# Nanobody design review: a bacterial UspA domain-containing protein

Target, a bacterial UspA domain-containing protein: MFPCSEGGRTMYKKILFCTCLTEYCEHVFQFSLNMARENGARLWIYHGLGRLNMAQDETEEEIRKAEARVIDAYVDTMKGEGFDNYSINVSDGDVVSEIVKLARNADVDLIIMGTGTTVPMQAGEDVRVGPLGSVTMDTLLWSPCPVLVIPPALVPGLTRR

Starting nanobody: QVQLVESGGGLVQAGDSLRLSCAASGRLSSSTTVAWFRQAPGKEREFVAAINWSGGDTYYADSVRGRFTISKDNAKNTVNLRMNSLKSEDTAIYYCAASLWYFPNGYDPPEDYFYWGQGTQVTVSS

Predicted starting complex, target first:
Amino acid sequence: MFPCSEGGRTMYKKILFCTCLTEYCEHVFQFSLNMARENGARLWIYHGLGRLNMAQDETEEEIRKAEARVIDAYVDTMKGEGFDNYSINVSDGDVVSEIVKLARNADVDLIIMGTGTTVPMQAGEDVRVGPLGSVTMDTLLWSPCPVLVIPPALVPGLTRR
Amino acid sequence: QVQLVESGGGLVQAGDSLRLSCAASGRLSSSTTVAWFRQAPGKEREFVAAINWSGGDTYYADSVRGRFTISKDNAKNTVNLRMNSLKSEDTAIYYCAASLWYFPNGYDPPEDYFYWGQGTQVTVSS
Repeated sequence: MFPCSEGGRTMYKKILFCTCLTEYCEHVFQFSLNMARENGARLWIYHGLGRLNMAQDETEEEIRKAEARVIDAYVDTMKGEGFDNYSINVSDGDVVSEIVKLARNADVDLIIMGTGTTVPMQAGEDVRVGPLGSVTMDTLLWSPCPVLVIPPALVPGLTRR
Repeated sequence: QVQLVESGGGLVQAGDSLRLSCAASGRLSSSTTVAWFRQAPGKEREFVAAINWSGGDTYYADSVRGRFTISKDNAKNTVNLRMNSLKSEDTAIYYCAASLWYFPNGYDPPEDYFYWGQGTQVTVSS
């Protein structure tokens, strides 16, 4: 079934924002929040730590630290704007597998993420946008729902620095 | 994969106490929220209590606040519900449920919980 024929109703009620906790992802967050508010949608926020090579108790401490960073980055903003329809997950492990699992479990309608391609350049070079990052590329292949990628070109000043 | 198994249900008299336990057989991440729901005959499933795994924040339905206590045991990978001052209206099947999400605003409705136990019967006679 293709959604073009569903006219008159909002399709995106369960939105998953995958964040890298960078300045770039702050702009991706604002896009995600605006869309969630406009559609009356629930906003699910995920940050993946990737595979950690450390003991289990150290891994859980890293997850707690990153959870605090996600709360610090986004939750105070959402509370200040009166938006309370959100949930958060931070985990270790294969990031793409975690994104796909979370999207399936919550029956997510839309994943919003960045390109994952703004990399530090050698000193003296302009910041470049490389090819899609492996997480974004693989999420596009395995996602159970549409994926909206917010390009760096939409972020003021990022691609011209 | 998380599998949840409840235990501790039974028949008690009003005013008695009971302790329910929910054992998880899979990894619970720090973002996991575990909750108890209950369903009386002919009624919709209702929230009882929840605990966020990472911070240990707890949430209670108004009907049980002050009487029920939810807690976790990381070593045993269990969540417990101590039910004091039981009333006949507490009679229900009690379900343990888990989500992979941290809910900073409290608990969410049953459809946001993705892993469920089979339920354990609690019957409170007058």

The site centred on target strand residues S87 to V90, with W44 and R42 on a neighbouring strand. One flanking helix carried target E60, R64, E67 and I71, and another carried L102, N105 and A106. The binder's CDR3 lay along the strand, while CDR1 and CDR2 reached toward E67.

Numbering is sequential along each chain, not an antibody scheme, and "the parent" means the best design at the time. All structures and outcomes here are computed predictions, untested by experiment.

## 1. S30R, S54G, F114L

As I read it, S30R with S54G and F114L was a non-event for predicted binding, and the parent stayed. In CDR1, R30 packed on target I63 and R64 and formed a salt bridge with E67, but binder positions 31 and 54 lost their hydrogen bonds to that glutamate. In CDR3, the smaller L114 kept target N105 but lost A106. Gains and losses may have cancelled.

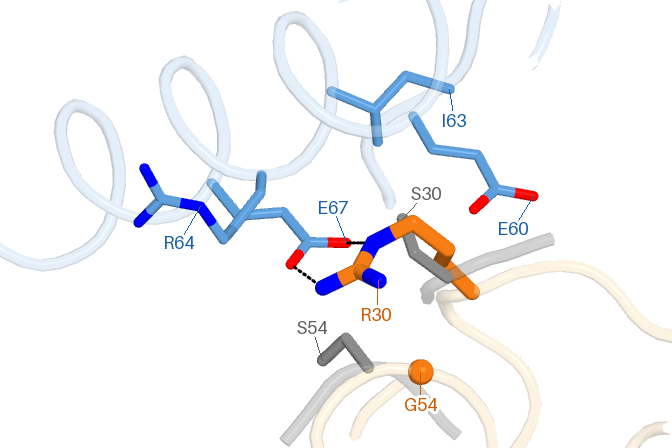
S30R and S54G near target E60, I63, R64 and E67, with old side chains gray, new ones orange and target residues blue. The close-ups each come from a single predicted structure, whose polar contacts are dashed; a bond that most other predictions lack is treated as absent in the text.

## 2. R27H, S31M

Predicted affinity with R27H and S31M showed no real departure from the parent, which was kept. These CDR1 substitutions removed the salt bridge to target D92 and the serine's contacts with E67, N89 and V90. Binder S54 gained packing on target R64, and W101 a hydrogen bond to target N105. Those may have compensated, or the CDR1 contacts contributed little at this stage.

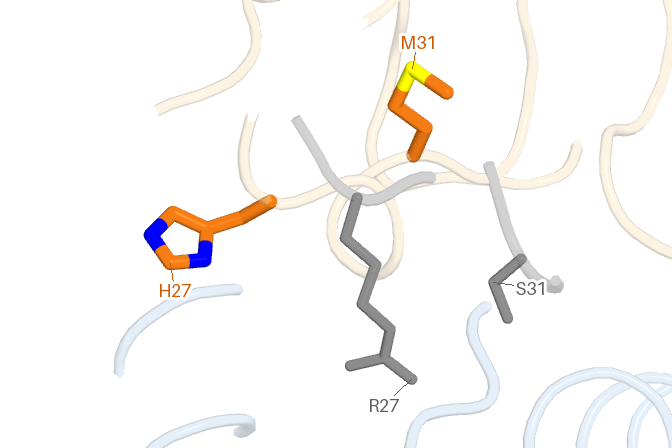
S31M and R27H, with the old binder laid onto the new pose and no target residue close enough to draw.

## 3. D57T

For D57T, the predicted change in binding was a decrease, and it was dropped. The variant could not be placed reliably on the target. D57, in CDR2, had made no steady target contact, so the contacts did not explain the result.

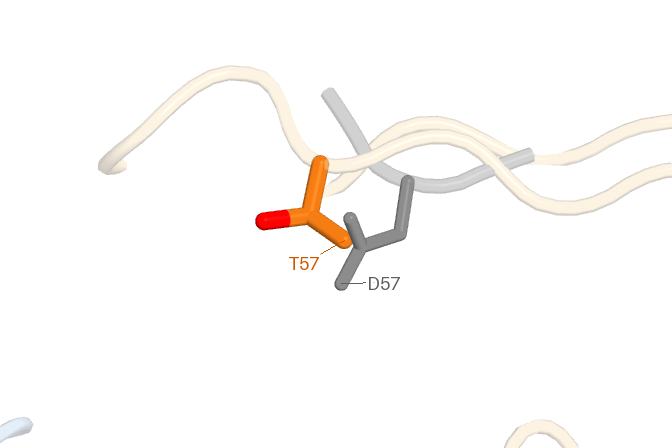
D57T, with no target residue close enough to draw.

## 4. W101Y

W101Y came across as a loss for predicted binding and was discarded. In CDR3, the tryptophan had packed on target L16, W44, S87, I88, N89, L102 and A106. With tyrosine, no dependable pose emerged. Its smaller, more polar side chain probably could not cover this largely hydrophobic patch as the indole did.

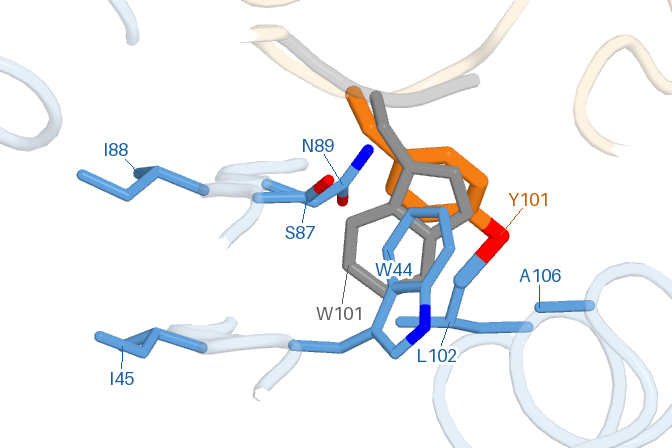
W101Y among target W44, I45, S87, I88, N89, L102 and A106.

## 5. S31E, Y102F, Y115F

Predicted affinity with S31E, Y102F and Y115F declined from the parent, which stayed, and the variant's pose was uncertain. Binder S31 had hydrogen-bonded to target E67, so a glutamate there may have been repelled. In CDR3, Y102 had paired backbones with target I88, and Y115 had only grazed target N105. Both lost a hydroxyl, and no single cause could be isolated.

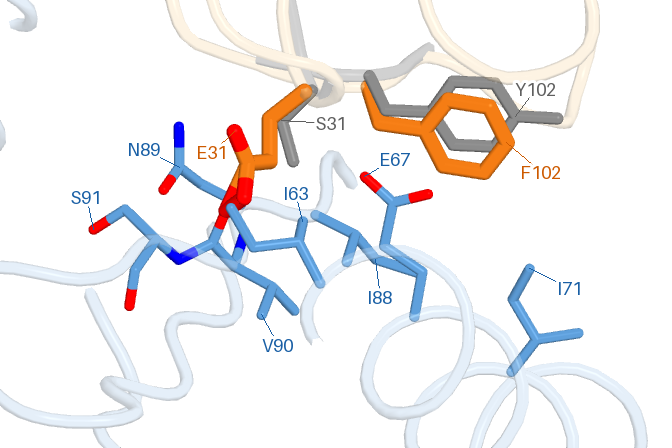
S31E and Y102F near target E67, I71, I88, N89 and V90.

## 6. S31D, L100F

For S31D with L100F, predicted binding decreased, no trustworthy pose was found, and neither was kept. An acid at binder position 31 again risked repelling target E67. In CDR3, L100 had packed on target K101, L102 and N105 while its backbone bonded to N89, and a bulkier ring may have crowded that arrangement.

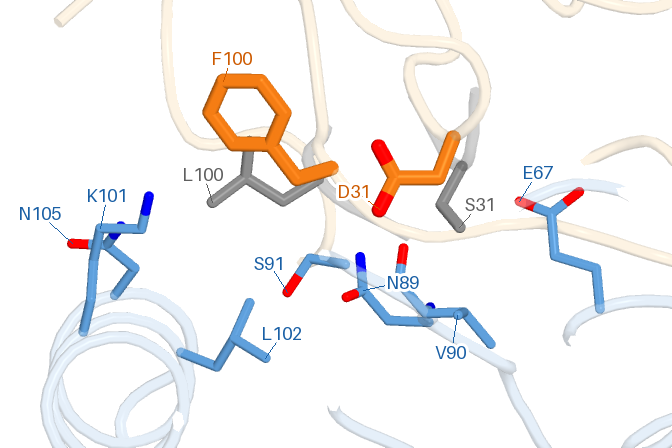
S31D and L100F near target E67, N89, K101, L102 and N105.

## 7. N52R, L100D, N105S

To my eye, N52R with L100D and N105S was a gain for predicted binding, and this variant became the parent. In CDR2, position 52 went from no steady contact to a salt bridge with target E67, which lost its hydrogen bonds from binder S31 and S54. D100 kept the backbone bond to target N89 and packing on L102, gave up K101, and hydrogen-bonded to target N105. Binder S105 preserved the bond to target Y86, and P104 gained packing on V75 and I88. Charge pairing at E67 plausibly helped, though it was not tested alone.

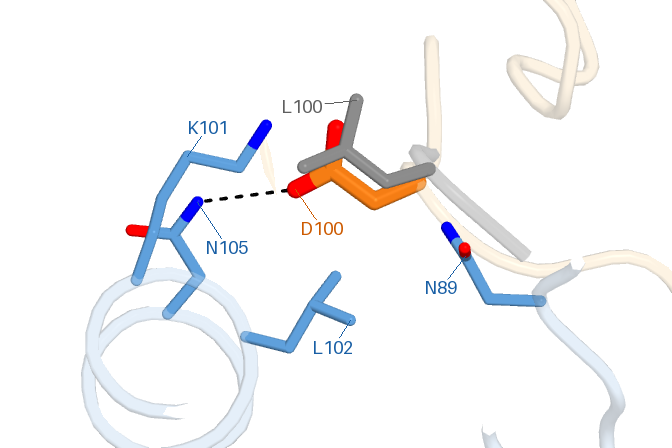
L100D beside target N89, K101, L102 and N105.

## 8. G55D

Predicted affinity with G55D fell below the parent's, and the variant was set aside. Both glycine and aspartate at this CDR2 position merely brushed target R64. Binder Y102 gained packing on target I71, but R27 lost its salt bridge to D92, S31 its packing on N89, and P104 its packing on V75. These scattered changes suggested a shifted pose.

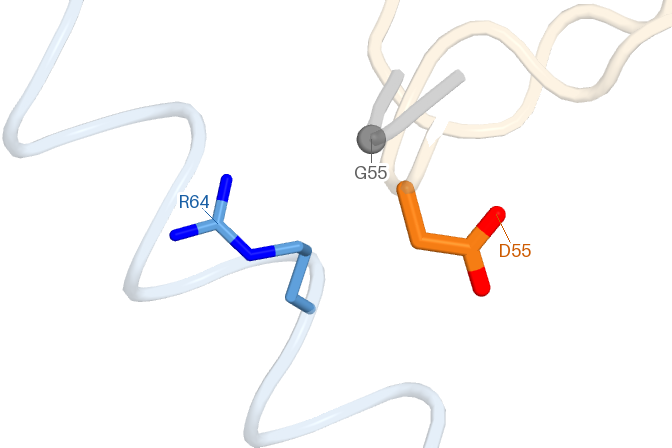
G55D near target R64.

## 9. G55D, F103L, D112N

For G55D with F103L and D112N, predicted binding increased, and all were carried forward. D55 made no steady contact. In CDR3, L103 gave up the phenylalanine's packing on target Y86, while N112 kept W44 but lost the salt bridge to R42. Binder R52 also lost its bridge to E67, D100 its bond to target N105, and P104 its packing on V75.

The gains lay in CDR1: R27 and the S30 backbone engaged target E60, and S31 regained E67. Since G55D alone had been unfavorable, the benefit probably came from its companions or the combination.

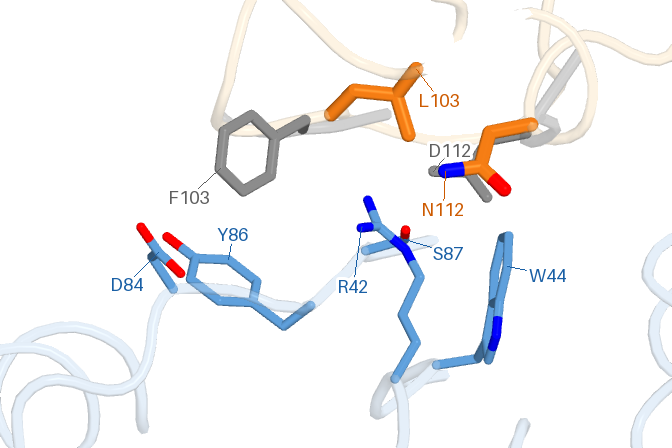
D112N and F103L near target R42, W44, D84, Y86 and S87.

## 10. L28I

I read L28I as a gain for predicted binding, and it entered the parent. Either side chain at this CDR1 position only skimmed target E60. Nearby, binder S30 added hydrogen bonds to E60 and its backbone, while S31 lost E67. The β-branched isoleucine may have shaped the loop to present S30 better.

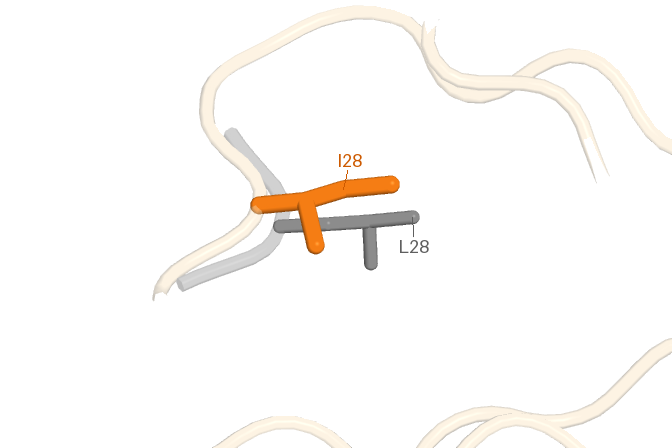
L28I, with no target residue close enough to draw.

## 11. Y102H, D108E

Predicted affinity with Y102H and D108E declined sharply, so the parent stood. H102 kept the backbone pairing with target I88 and packing on E67 and I88, but lost I71. In the same loop, E108 preserved the salt bridge to target R42. Restored hydrogen bonds from binder S31 to E67 and D100 to target N105 did not rescue the variant. Lost hydrophobic packing was the likelier cause, although D108E could not be excluded.

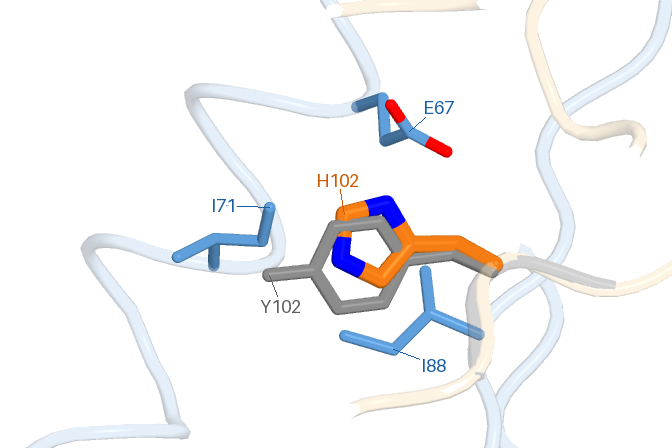
Y102H beside target E67, I71 and I88.

## 12. T32Y, P109A

For T32Y with P109A, the predicted change in binding was an increase, giving a new parent. Neither position, in CDR1 and CDR3 respectively, steadily touched the target before or after. Binder S29, S30 and S31 gained hydrogen bonds to target E60, R64 and E67, in that order. Binder S54 and Y102 lost contact with E67, and D108 lost its bridge to R42. The effect was presumably indirect, through loop shape.

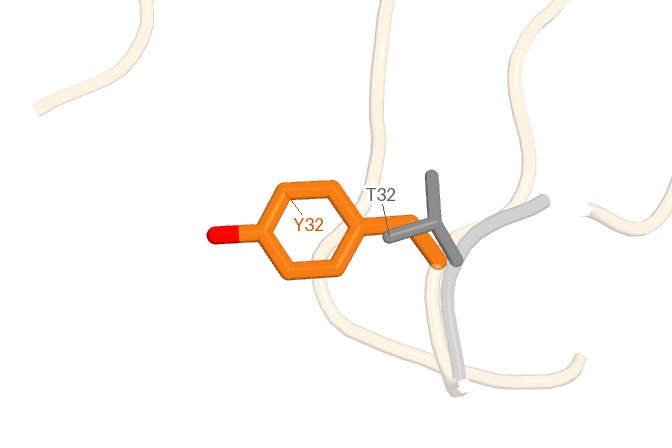
T32Y, with no target residue close enough to draw.

## 13. S29W, W101T, F114Y

On my reading, S29W with W101T and F114Y was a large loss for predicted binding, with no reliable pose, and it was dropped. Binder S29 had hydrogen-bonded to target E60, and F114 had packed on W44, N105 and A106. Threonine offered far less surface than W101 for the patch around target W44, I88 and L102. That fitted the W101Y result, though the other substitutions may have contributed.

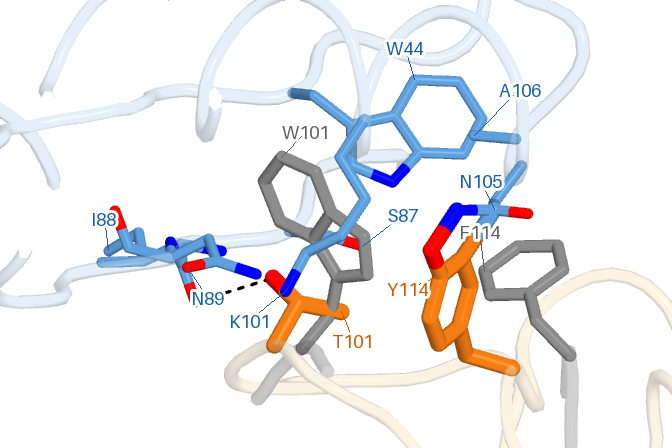
W101T and F114Y near target W44, I88, N89, N105 and A106.

## 14. S29D, R52Q, F114D

Predicted affinity with S29D, R52Q and F114D fell far below the parent's, and the variant, whose placement was uncertain, was discarded. Each substitution had a plausible cost. D29 put an acid where serine had bonded to target E60. Q52 removed the charge behind the E67 salt bridge, which the parent had regained. D114 put a charge where an aromatic ring had rested on target W44 and A106.

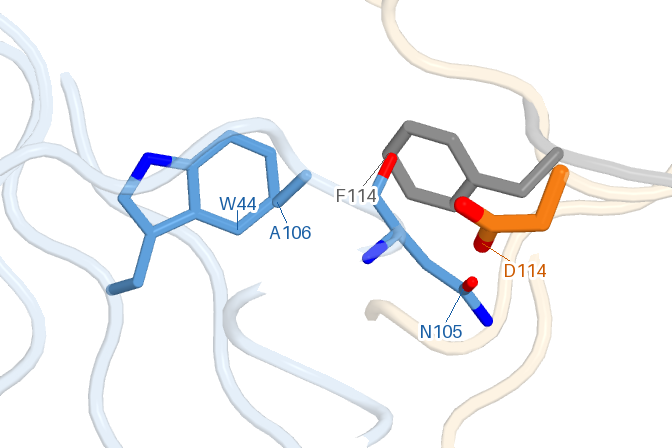
F114D beside target W44, N105 and A106.

## 15. S29F, R52N, A109P

For S29F with the reversions R52N and A109P, predicted binding decreased steeply, and the parent was retained. F29 packed on target I63 and S91, but binder positions 27, 29 and 30 all lost their bonds to E60. N52 lost the salt bridge to target E67, although binder S54 regained a hydrogen bond there. P109 made no steady contact, while binder D108 recovered R42. The new contacts apparently could not replace the polar network along the helix.

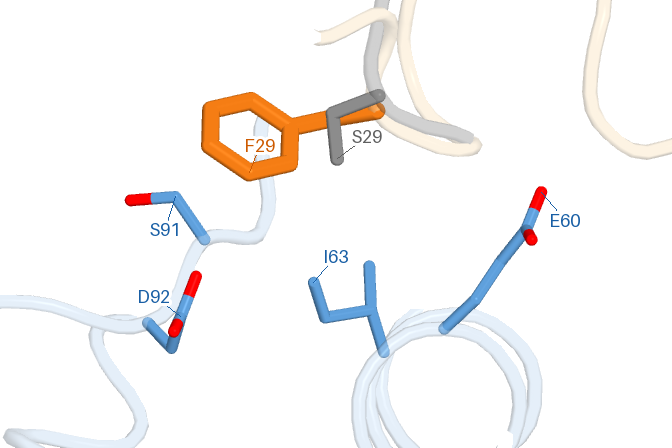
S29F near target E60, I63, S91 and D92.

## What this target wants from a binder

The best design was variant 12, carrying L28I, T32Y, N52R, G55D, L100D, F103L, N105S, P109A and D112N. Its modelled interface was confident, and its predicted binding was far better than the starting nanobody's.

Final nanobody: QVQLVESGGGLVQAGDSLRLSCAASGRISSSYTVAWFRQAPGKEREFVAAIRWSDGDTYYADSVRGRFTISKDNAKNTVNLRMNSLKSEDTAIYYCAASDWYLPSGYDAPENYFYWGQGTQVTVSS

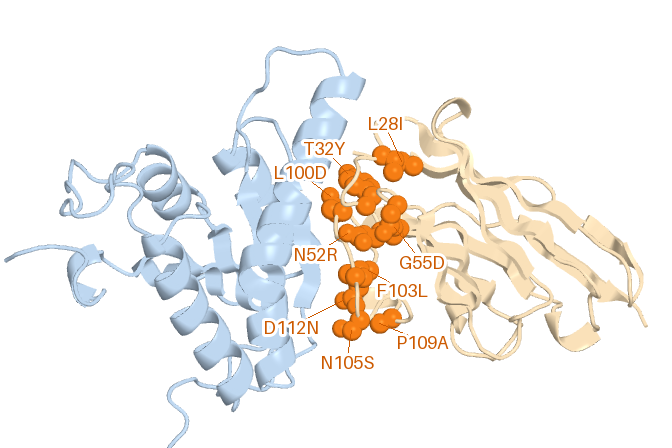
The final complex, with the target pale blue, the binder pale orange and side chains that differ from the start as orange spheres.

The predictions favored an aromatic CDR3 core, with binder W101 on target W44, I88 and L102, Y102 reaching I71, and F114 on W44 and A106. Backbone hydrogen bonds from binder positions 100 and 102 to target N89 and I88 held the loop along the strand. W101 had the clearest support, since even tyrosine alone fared worse.

At target E60 and E67, the predictions favored positive charges and small hydrogen-bond donors: binder R27, R52 and the serines at 29 to 31. Salt bridges to target R42 appeared dispensable. Positions with little direct contact also mattered, with isoleucine preferred at binder 28 and aspartate over threonine at 57.

The predictions argued against shrinking W101. On evidence from combined substitutions only, they also disfavored acids at binder 29, 31 or 114, bulky rings at 29, histidine at 102, and removing the charge of R52.